Designing a minibinder against a Streptomyces TetR family protein

The target is a TetR family transcriptional regulator C-terminal domain-containing protein from an unclassified Streptomyces: MAHYLAGAVDDDRDTCIARYELFLEVARRPHLRPALDAWGDAQRRAFAVELAAAGADDPEGDAAHLLTLLNGLILEQLAAPEPDFERTRLRPAIERYLVGPGSGGAM

The starting binder has 70 residues: PSLYEDIKEIFPDKRRLYYALKFLIIVYVETGNEEAVEEFLAEIKEEDEELYEKLKEKFEEAKERVKRRQ

Predicted structure:
Amino acid sequence: MAHYLAGAVDDDRDTCIARYELFLEVARRPHLRPALDAWGDAQRRAFAVELAAAGADDPEGDAAHLLTLLNGLILEQLAAPEPDFERTRLRPAIERYLVGPGSGGAM
Amino acid sequence: PSLYEDIKEIFPDKRRLYYALKFLIIVYVETGNEEAVEEFLAEIKEEDEELYEKLKEKFEEAKERVKRRQ
């Protein structure tokens, strides 16, 4: 989990922005889609392996949902940067998701 | 049009073009498509040798990272 996010965090801000710009442009340029889809699938599969090792019951579903959440957080950070993004937003979001609404919420 | 031509149209600013191509190198290397990188690097070399040298460096770095994971 942290290992695959560290790989994404190794990208500098400008490369990260270009990534999302490319993913949006694929809607208009479908011949770019196969490579970006293959890359996204590889990232999701690698994350699912880590979630399975951490004991997730549905590692494929958890990887898909969690990456969607984390992409949203990264986009927000790119648009309006705040200090300590990994510690204050990424890590808590992962921990909260893995605890689950029914198991870790207000009881 | 070629992949490089498409990316130039999306990213006409040379600084942004560099970062987009750098990310695509990571994509192709990590998905086992180094030939695609060789093809667009050859195109870039004809037009912009400085950009080619920067991206060639990133290509070699990406290949080395994948090799270490094996």
């Amino acid at each position: 989990m942290a290992h695959y996010l560290a790989g994404a965090v190794d990208d500098d801000r400008d490369t990260c922005i270009a990534r999302y710009e490319l993913f949006l442009e694929v809607a208009r340029r479908p011949h770019l889609r196969p490579a970006l889809d293959a890359w996204g699938d590889a990232q999701r599969r690698a994350f699912a392996v880590e979630l399975a090792a951490a004991g997730a019951d549905d590692p494929e579903g958890d990887a898909a949902h969690l990456l969607t959440l984390l992409n949203g957080l990264i986009l927000e950070q790119l648009a309006a940067p705040e200090p300590d993004f990994e510690r204050t937003r990424l890590r808590p979001a992962i921990e909260r998701y893995l605890v689950g609404p029914g198991s870790g919420g207000a009881m | 049009p070629s992949l490089y031509e498409d990316i130039k149209e999306i990213f006409p600013d040379k600084r942004r073009l560099y970062y987009a191509l750098k990310f695509l190198i990571i994509v192709y290397v990590e998905t086992g498509n180094e030939e695609a990188v060789e093809e667009f690097l050859a195109e870039i070399k004809e037009e912009d040798e400085e950009l080619y040298e920067k991206l060639k460096e990133k290509f070699e770095e990406a290949k080395e990272r994948v090799k270490r994971r094996q």

The site is mostly helical. Target residues L22, F23, L32, A35, L36 and W39 form a hydrophobic surface, bordered by the charged D12, D14, E21, E25 and R29. The binder's first helix lies near target R29 and H31, and its second runs from target D14 to W39. Every structure, contact and outcome described here comes from computation rather than measurement. Each round mutates the best design so far and is compared with it.

1. What happens with S2->I, in the binder's N-terminal loop? Predicted affinity increases greatly. Serine has no stable contact with the target, whereas isoleucine rests against target L32 and A35. The branched hydrocarbon probably covers exposed nonpolar surface, outweighing a lost contact between binder L24 and target L22. The mutation is kept.

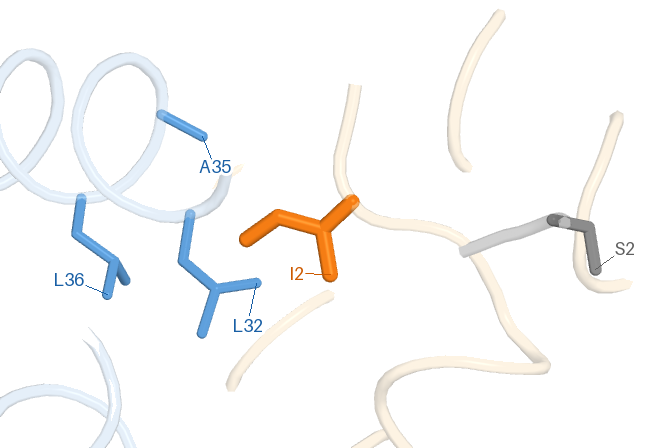
S2->I with target L32, A35 and L36, the old binder overlaid on the new pose (old side chain gray, new one orange, target residues blue). Each close-up shows one of several predicted models, with close polar atoms joined by dashes; the description keeps to bonds found in a majority of the models.

2. How does I26->Q/E30->A, in the second helix, fare? The pair is computed to be unfavorable and is dropped. Binder I26 only grazes target W39, while Q26 hydrogen bonds to target D12. However, A30 gives up glutamate's hydrogen bonds to target W39 and Q43, and binder T31 also loses W39. Those losses may outweigh the new bond, though neither mutation is tested alone.

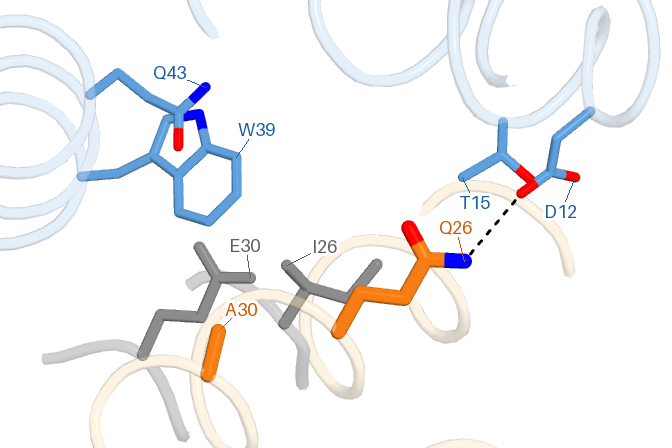
I26->Q/E30->A with target D12, T15, W39 and Q43.

3. What does R16->L do, early in the second helix? It is expected to reduce affinity, so R16 stays. Leucine lies against target D14 and I17 but cannot replace arginine's salt bridge to target E21, and binder K22 loses its bonds to target D12 and T15. This acidic edge seems better served by a positive charge at position 16.

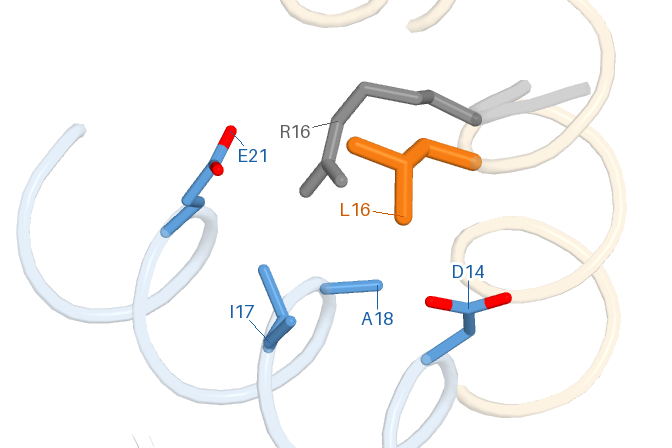
R16->L with target D14, I17, A18 and E21.

4. What follows from I26->N alone? Predicted affinity is essentially unchanged, and I26 is retained. Both side chains merely brush target W39, which suggests that this position contributes little to the interface.

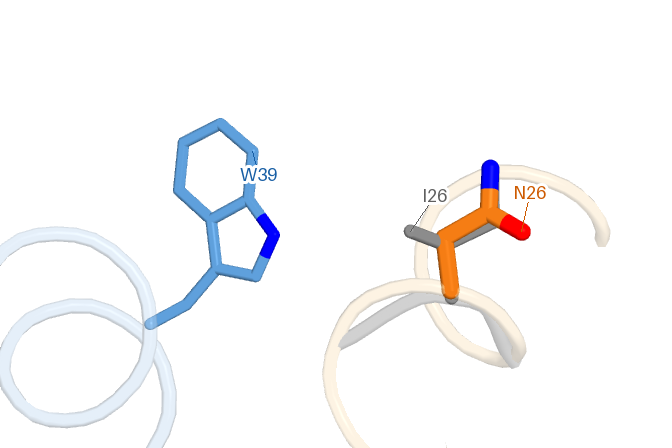
I26->N beside target W39.

5. What is the effect of Y19->R, in the second helix? Predicted affinity decreases sharply, and Y19 stays. Tyrosine lies across target D14 and T15. Arginine forms a salt bridge to D14 but leaves T15, while binder R15 loses its own bridge to D14 and binder K22 its hydrogen bond to T15. The new charge may simply compete with its neighbors while sacrificing the ring's packing.

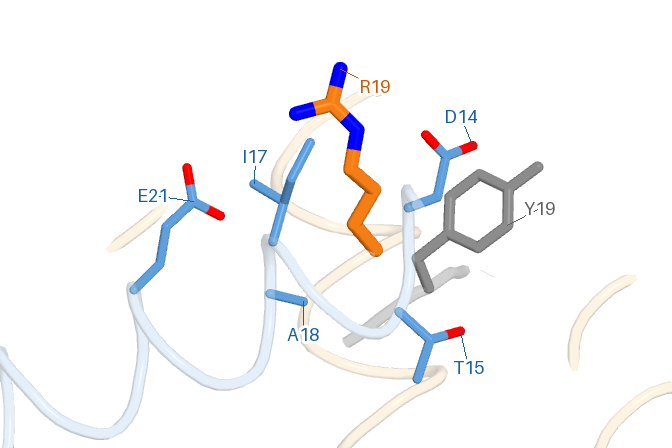
Y19->R with target D14, T15, I17, A18 and E21.

6. Does Y28->F, further along that helix, make a difference? Removing the hydroxyl is computed to be unfavorable, so tyrosine remains. Y28 sits against target A35, which phenylalanine hardly reaches, although binder L24 regains target L22. The hydroxyl may help position the ring, but no hydrogen bond to the target explains the result.

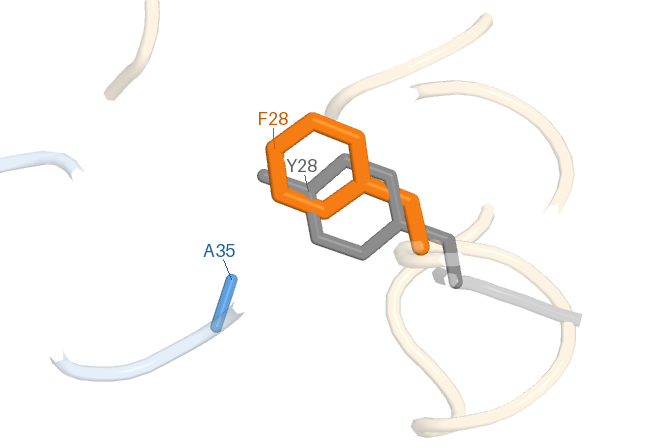
Y28->F beside target A35.

7. What comes of I10->K/E30->I, one mutation in each contacting helix? Together they are expected to reduce affinity greatly and are discarded. Beforehand, binder I10 packs against target E25 and R29, and binder E30 hydrogen bonds to target W39 and Q43. The mutant cannot be placed reliably, so its contacts are unknown. Repulsion between the lysine and target R29 is one possible cause.

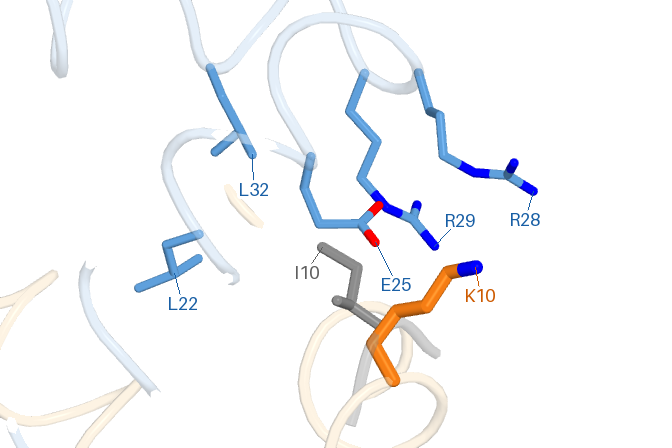
I10->K with target L22, E25, R28, R29 and L32.

8. What about the charge reversal E30->K? Predicted affinity decreases, and E30 stays. Lysine loses the hydrogen bonds to target W39 and Q43 and only skims target Y4. Binder T31 also loses target W39, and binder F23 loses target F23, suggesting that this stretch of helix sits less snugly.

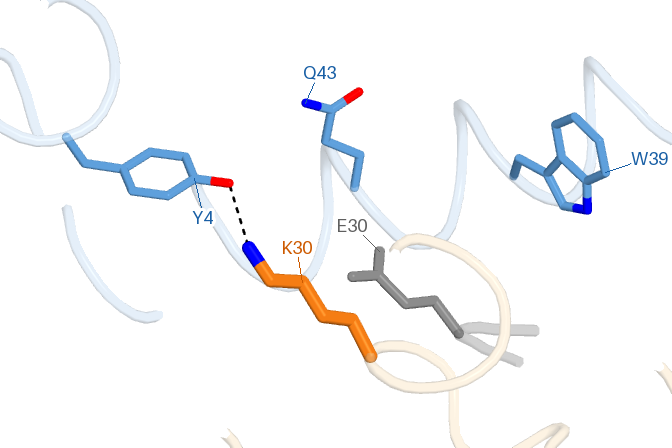
E30->K with target Y4, W39 and Q43.

9. How does the binder respond to I2->L/Y19->R? The combination is computed to be strongly unfavorable and is dropped. It replaces the residues covering target L32 and A35 and target D14 and T15, and the resulting pose is too uncertain to interpret. Given round 5, arginine could account for the decline, so leucine's own effect remains unknown.

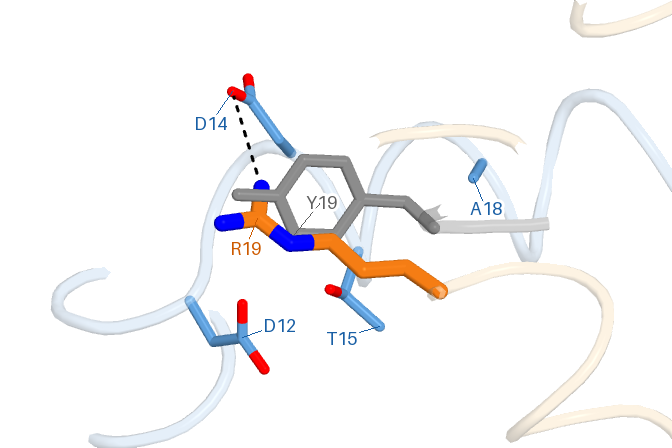
Y19->R with target D12, D14, T15 and A18.

10. Where does I2->S/F23->W lead? Predicted affinity decreases, and neither mutation is kept. Serine gives up target L32 and A35. In the middle of the second helix, tryptophan keeps phenylalanine's contacts with target R19, L22, F23 and W39 and adds T15 and L36. Undoing round 1 probably explains the loss, so tryptophan cannot be judged separately.

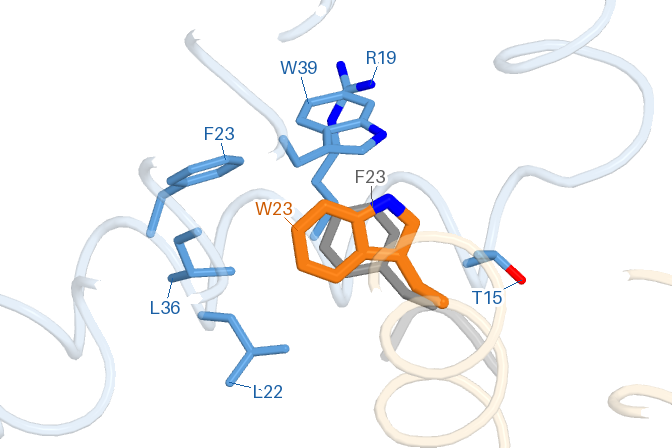
F23->W with target T15, R19, L22, F23, L36 and W39.

11. What does I7->M do in the first helix? It is expected to enhance affinity and joins the best design so far. Isoleucine scarcely reaches target L22, whereas methionine packs against it. The longer, flexible side chain probably fills a small hydrophobic gap.

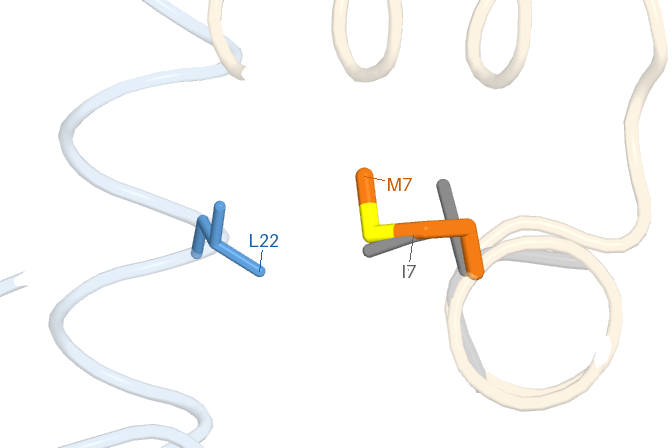
I7->M beside target L22.

12. What about the same exchange in the loop, I2->M? Here predicted affinity decreases steeply, so I2 stays. Methionine fails to settle on target L32 and A35, and a contact gained between binder Y28 and target A35 does not compensate. The patch appears to prefer isoleucine's compact shape, with hydrophobicity alone being insufficient.

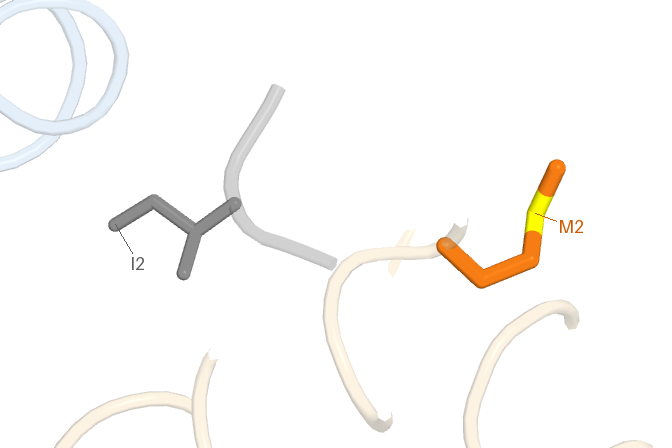
I2->M, with the old binder overlaid on the new pose and no target residue near enough to draw.

13. How does A20->G/I44->V, in the second and third helices, turn out? The pair is computed to be favorable, and both are carried forward. Position 20 only brushes target A18 before and after, and position 44 has no lasting target contact. Elsewhere, binder I2 gains target L36 and binder F11 gains target A18. Smaller side chains may let the binder settle closer, but neither mutation can be credited alone.

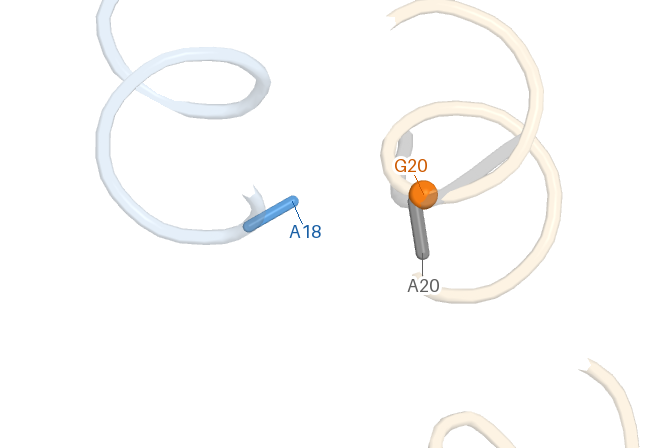
A20->G beside target A18.

14. What does E30->I do by itself? Predicted affinity holds about level, and E30 is retained. Packing against target W39 replaces a hydrogen bond to it, apparently an even trade. This points toward I10->K as the problem in round 7, although the binder has changed since then.

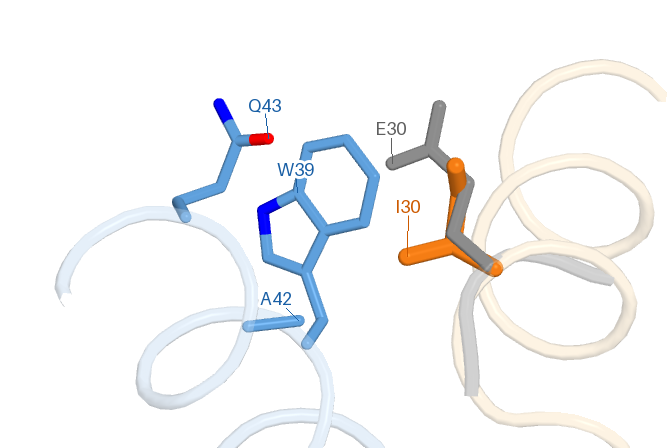
E30->I with target W39, A42 and Q43.

15. What results from Y19->H? The change is computed to be roughly neutral and is not adopted. Histidine preserves the packing against target D14 and T15 and hydrogen bonds to T15, while binder K22 trades its hydrogen bond to T15 for packing. Together with round 5, this suggests that a flat ring suits the position.

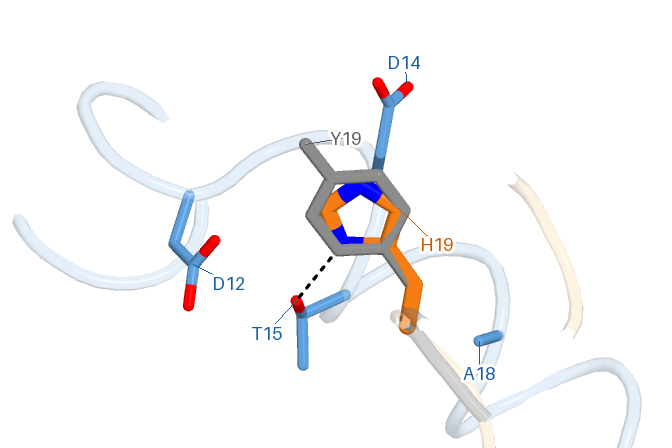
Y19->H with target D12, D14, T15 and A18.

16. How does M7->W fare? It is expected to reduce affinity greatly, and M7 stays. Tryptophan still contacts target L22, but binder I2 loses target A35 and L36, and binder D6 no longer packs against target H31. The bulky ring probably pushes the binder's N-terminal end away.

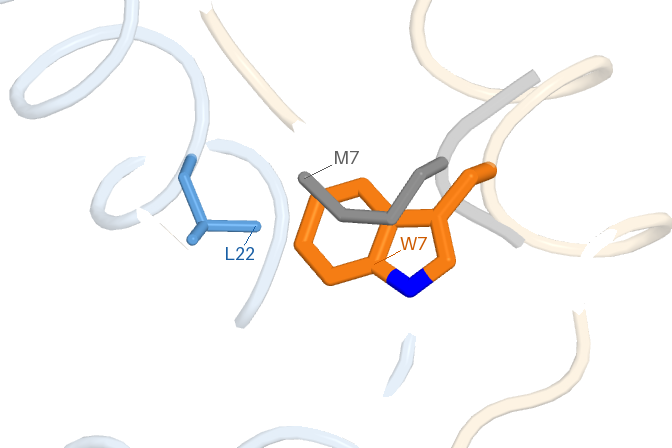
M7->W beside target L22.

17. What happens when E30->Q removes a charge? Predicted affinity barely moves, so E30 remains. Glutamine keeps the hydrogen bond to target W39 and adds one to target Q43. Across the variants at position 30, engaging W39 seems to matter more than carrying a negative charge.

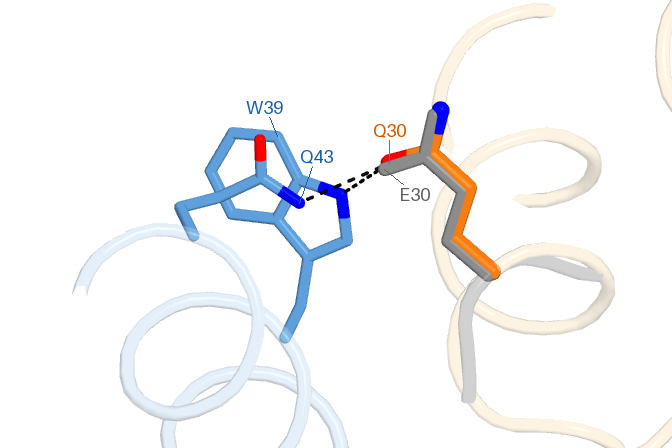
E30->Q with target W39 and Q43.

18. What is the effect of I2->T? It is computed to be unfavorable and is dropped. Threonine branches like isoleucine but is smaller and polar, and it loses hold of target L32, A35 and L36. Branching without enough nonpolar surface appears inadequate.

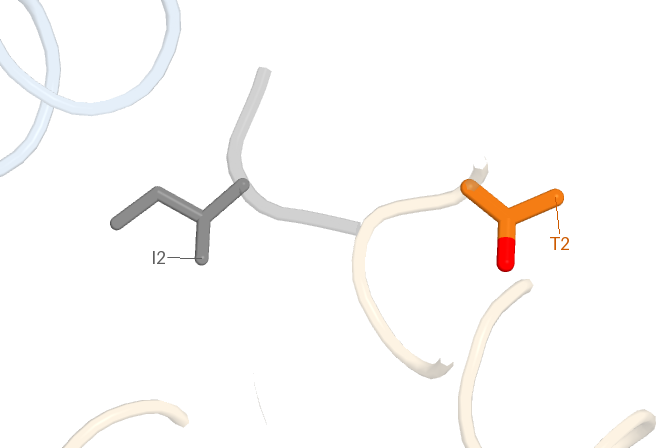
I2->T, with the old binder overlaid on the new pose and no target residue near enough to draw.

19. What does R15->E do, near the start of the second helix? Predicted affinity stays about the same, and R15 is retained. A salt bridge to target D14 gives way to two neighboring negative charges, so the contacts do not explain the tolerance. Exposure to water may weaken both interactions.

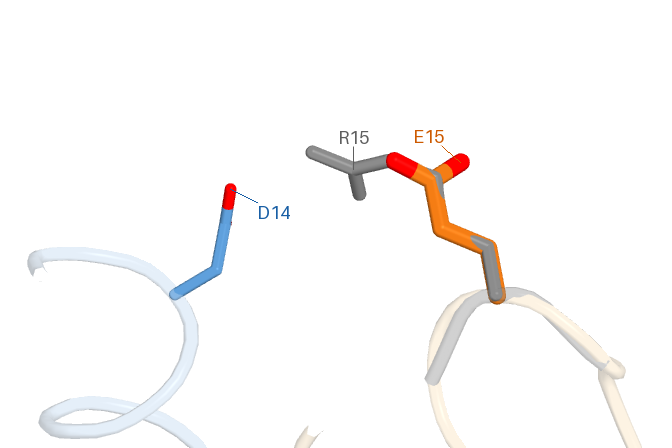
R15->E beside target D14.

The best design overall carries S2->I/I7->M/A20->G/I44->V, with a confidently modelled interface and much higher predicted affinity than the start: PILYEDMKEIFPDKRRLYYGLKFLIIVYVETGNEEAVEEFLAEVKEEDEELYEKLKEKFEEAKERVKRRQ

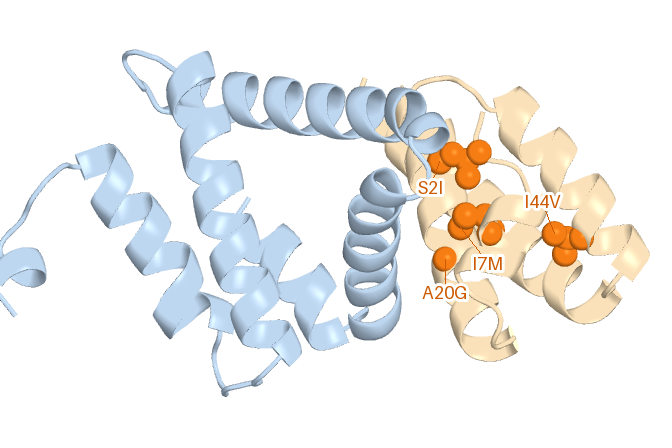
The final complex, with the target pale blue, the binder pale orange and side chains that differ from the start as orange spheres.

The predictions favor a binder that covers this target's hydrophobic surface with closely fitted side chains. The clearest preferences are isoleucine at binder position 2, against target L32, A35 and L36, and methionine at position 7, against target L22. Binder I10, F11, F23, V27 and T31 supply further packing, though none is tested alone. G20 and V44 are favored as a pair, and tyrosine is preferred to phenylalanine at position 28.

Around that core, the predictions favor arginine at binder position 16 facing target E21, a tyrosine or histidine ring at 19 over target D14 and T15, and glutamate, glutamine or isoleucine at 30 to engage target W39. Binder positions 15 and 26 tolerate the single mutations tried. The choices predicted to weaken binding are serine, threonine or methionine at 2, tryptophan at 7, leucine at 16, arginine at 19, lysine at 30 and probably lysine at 10.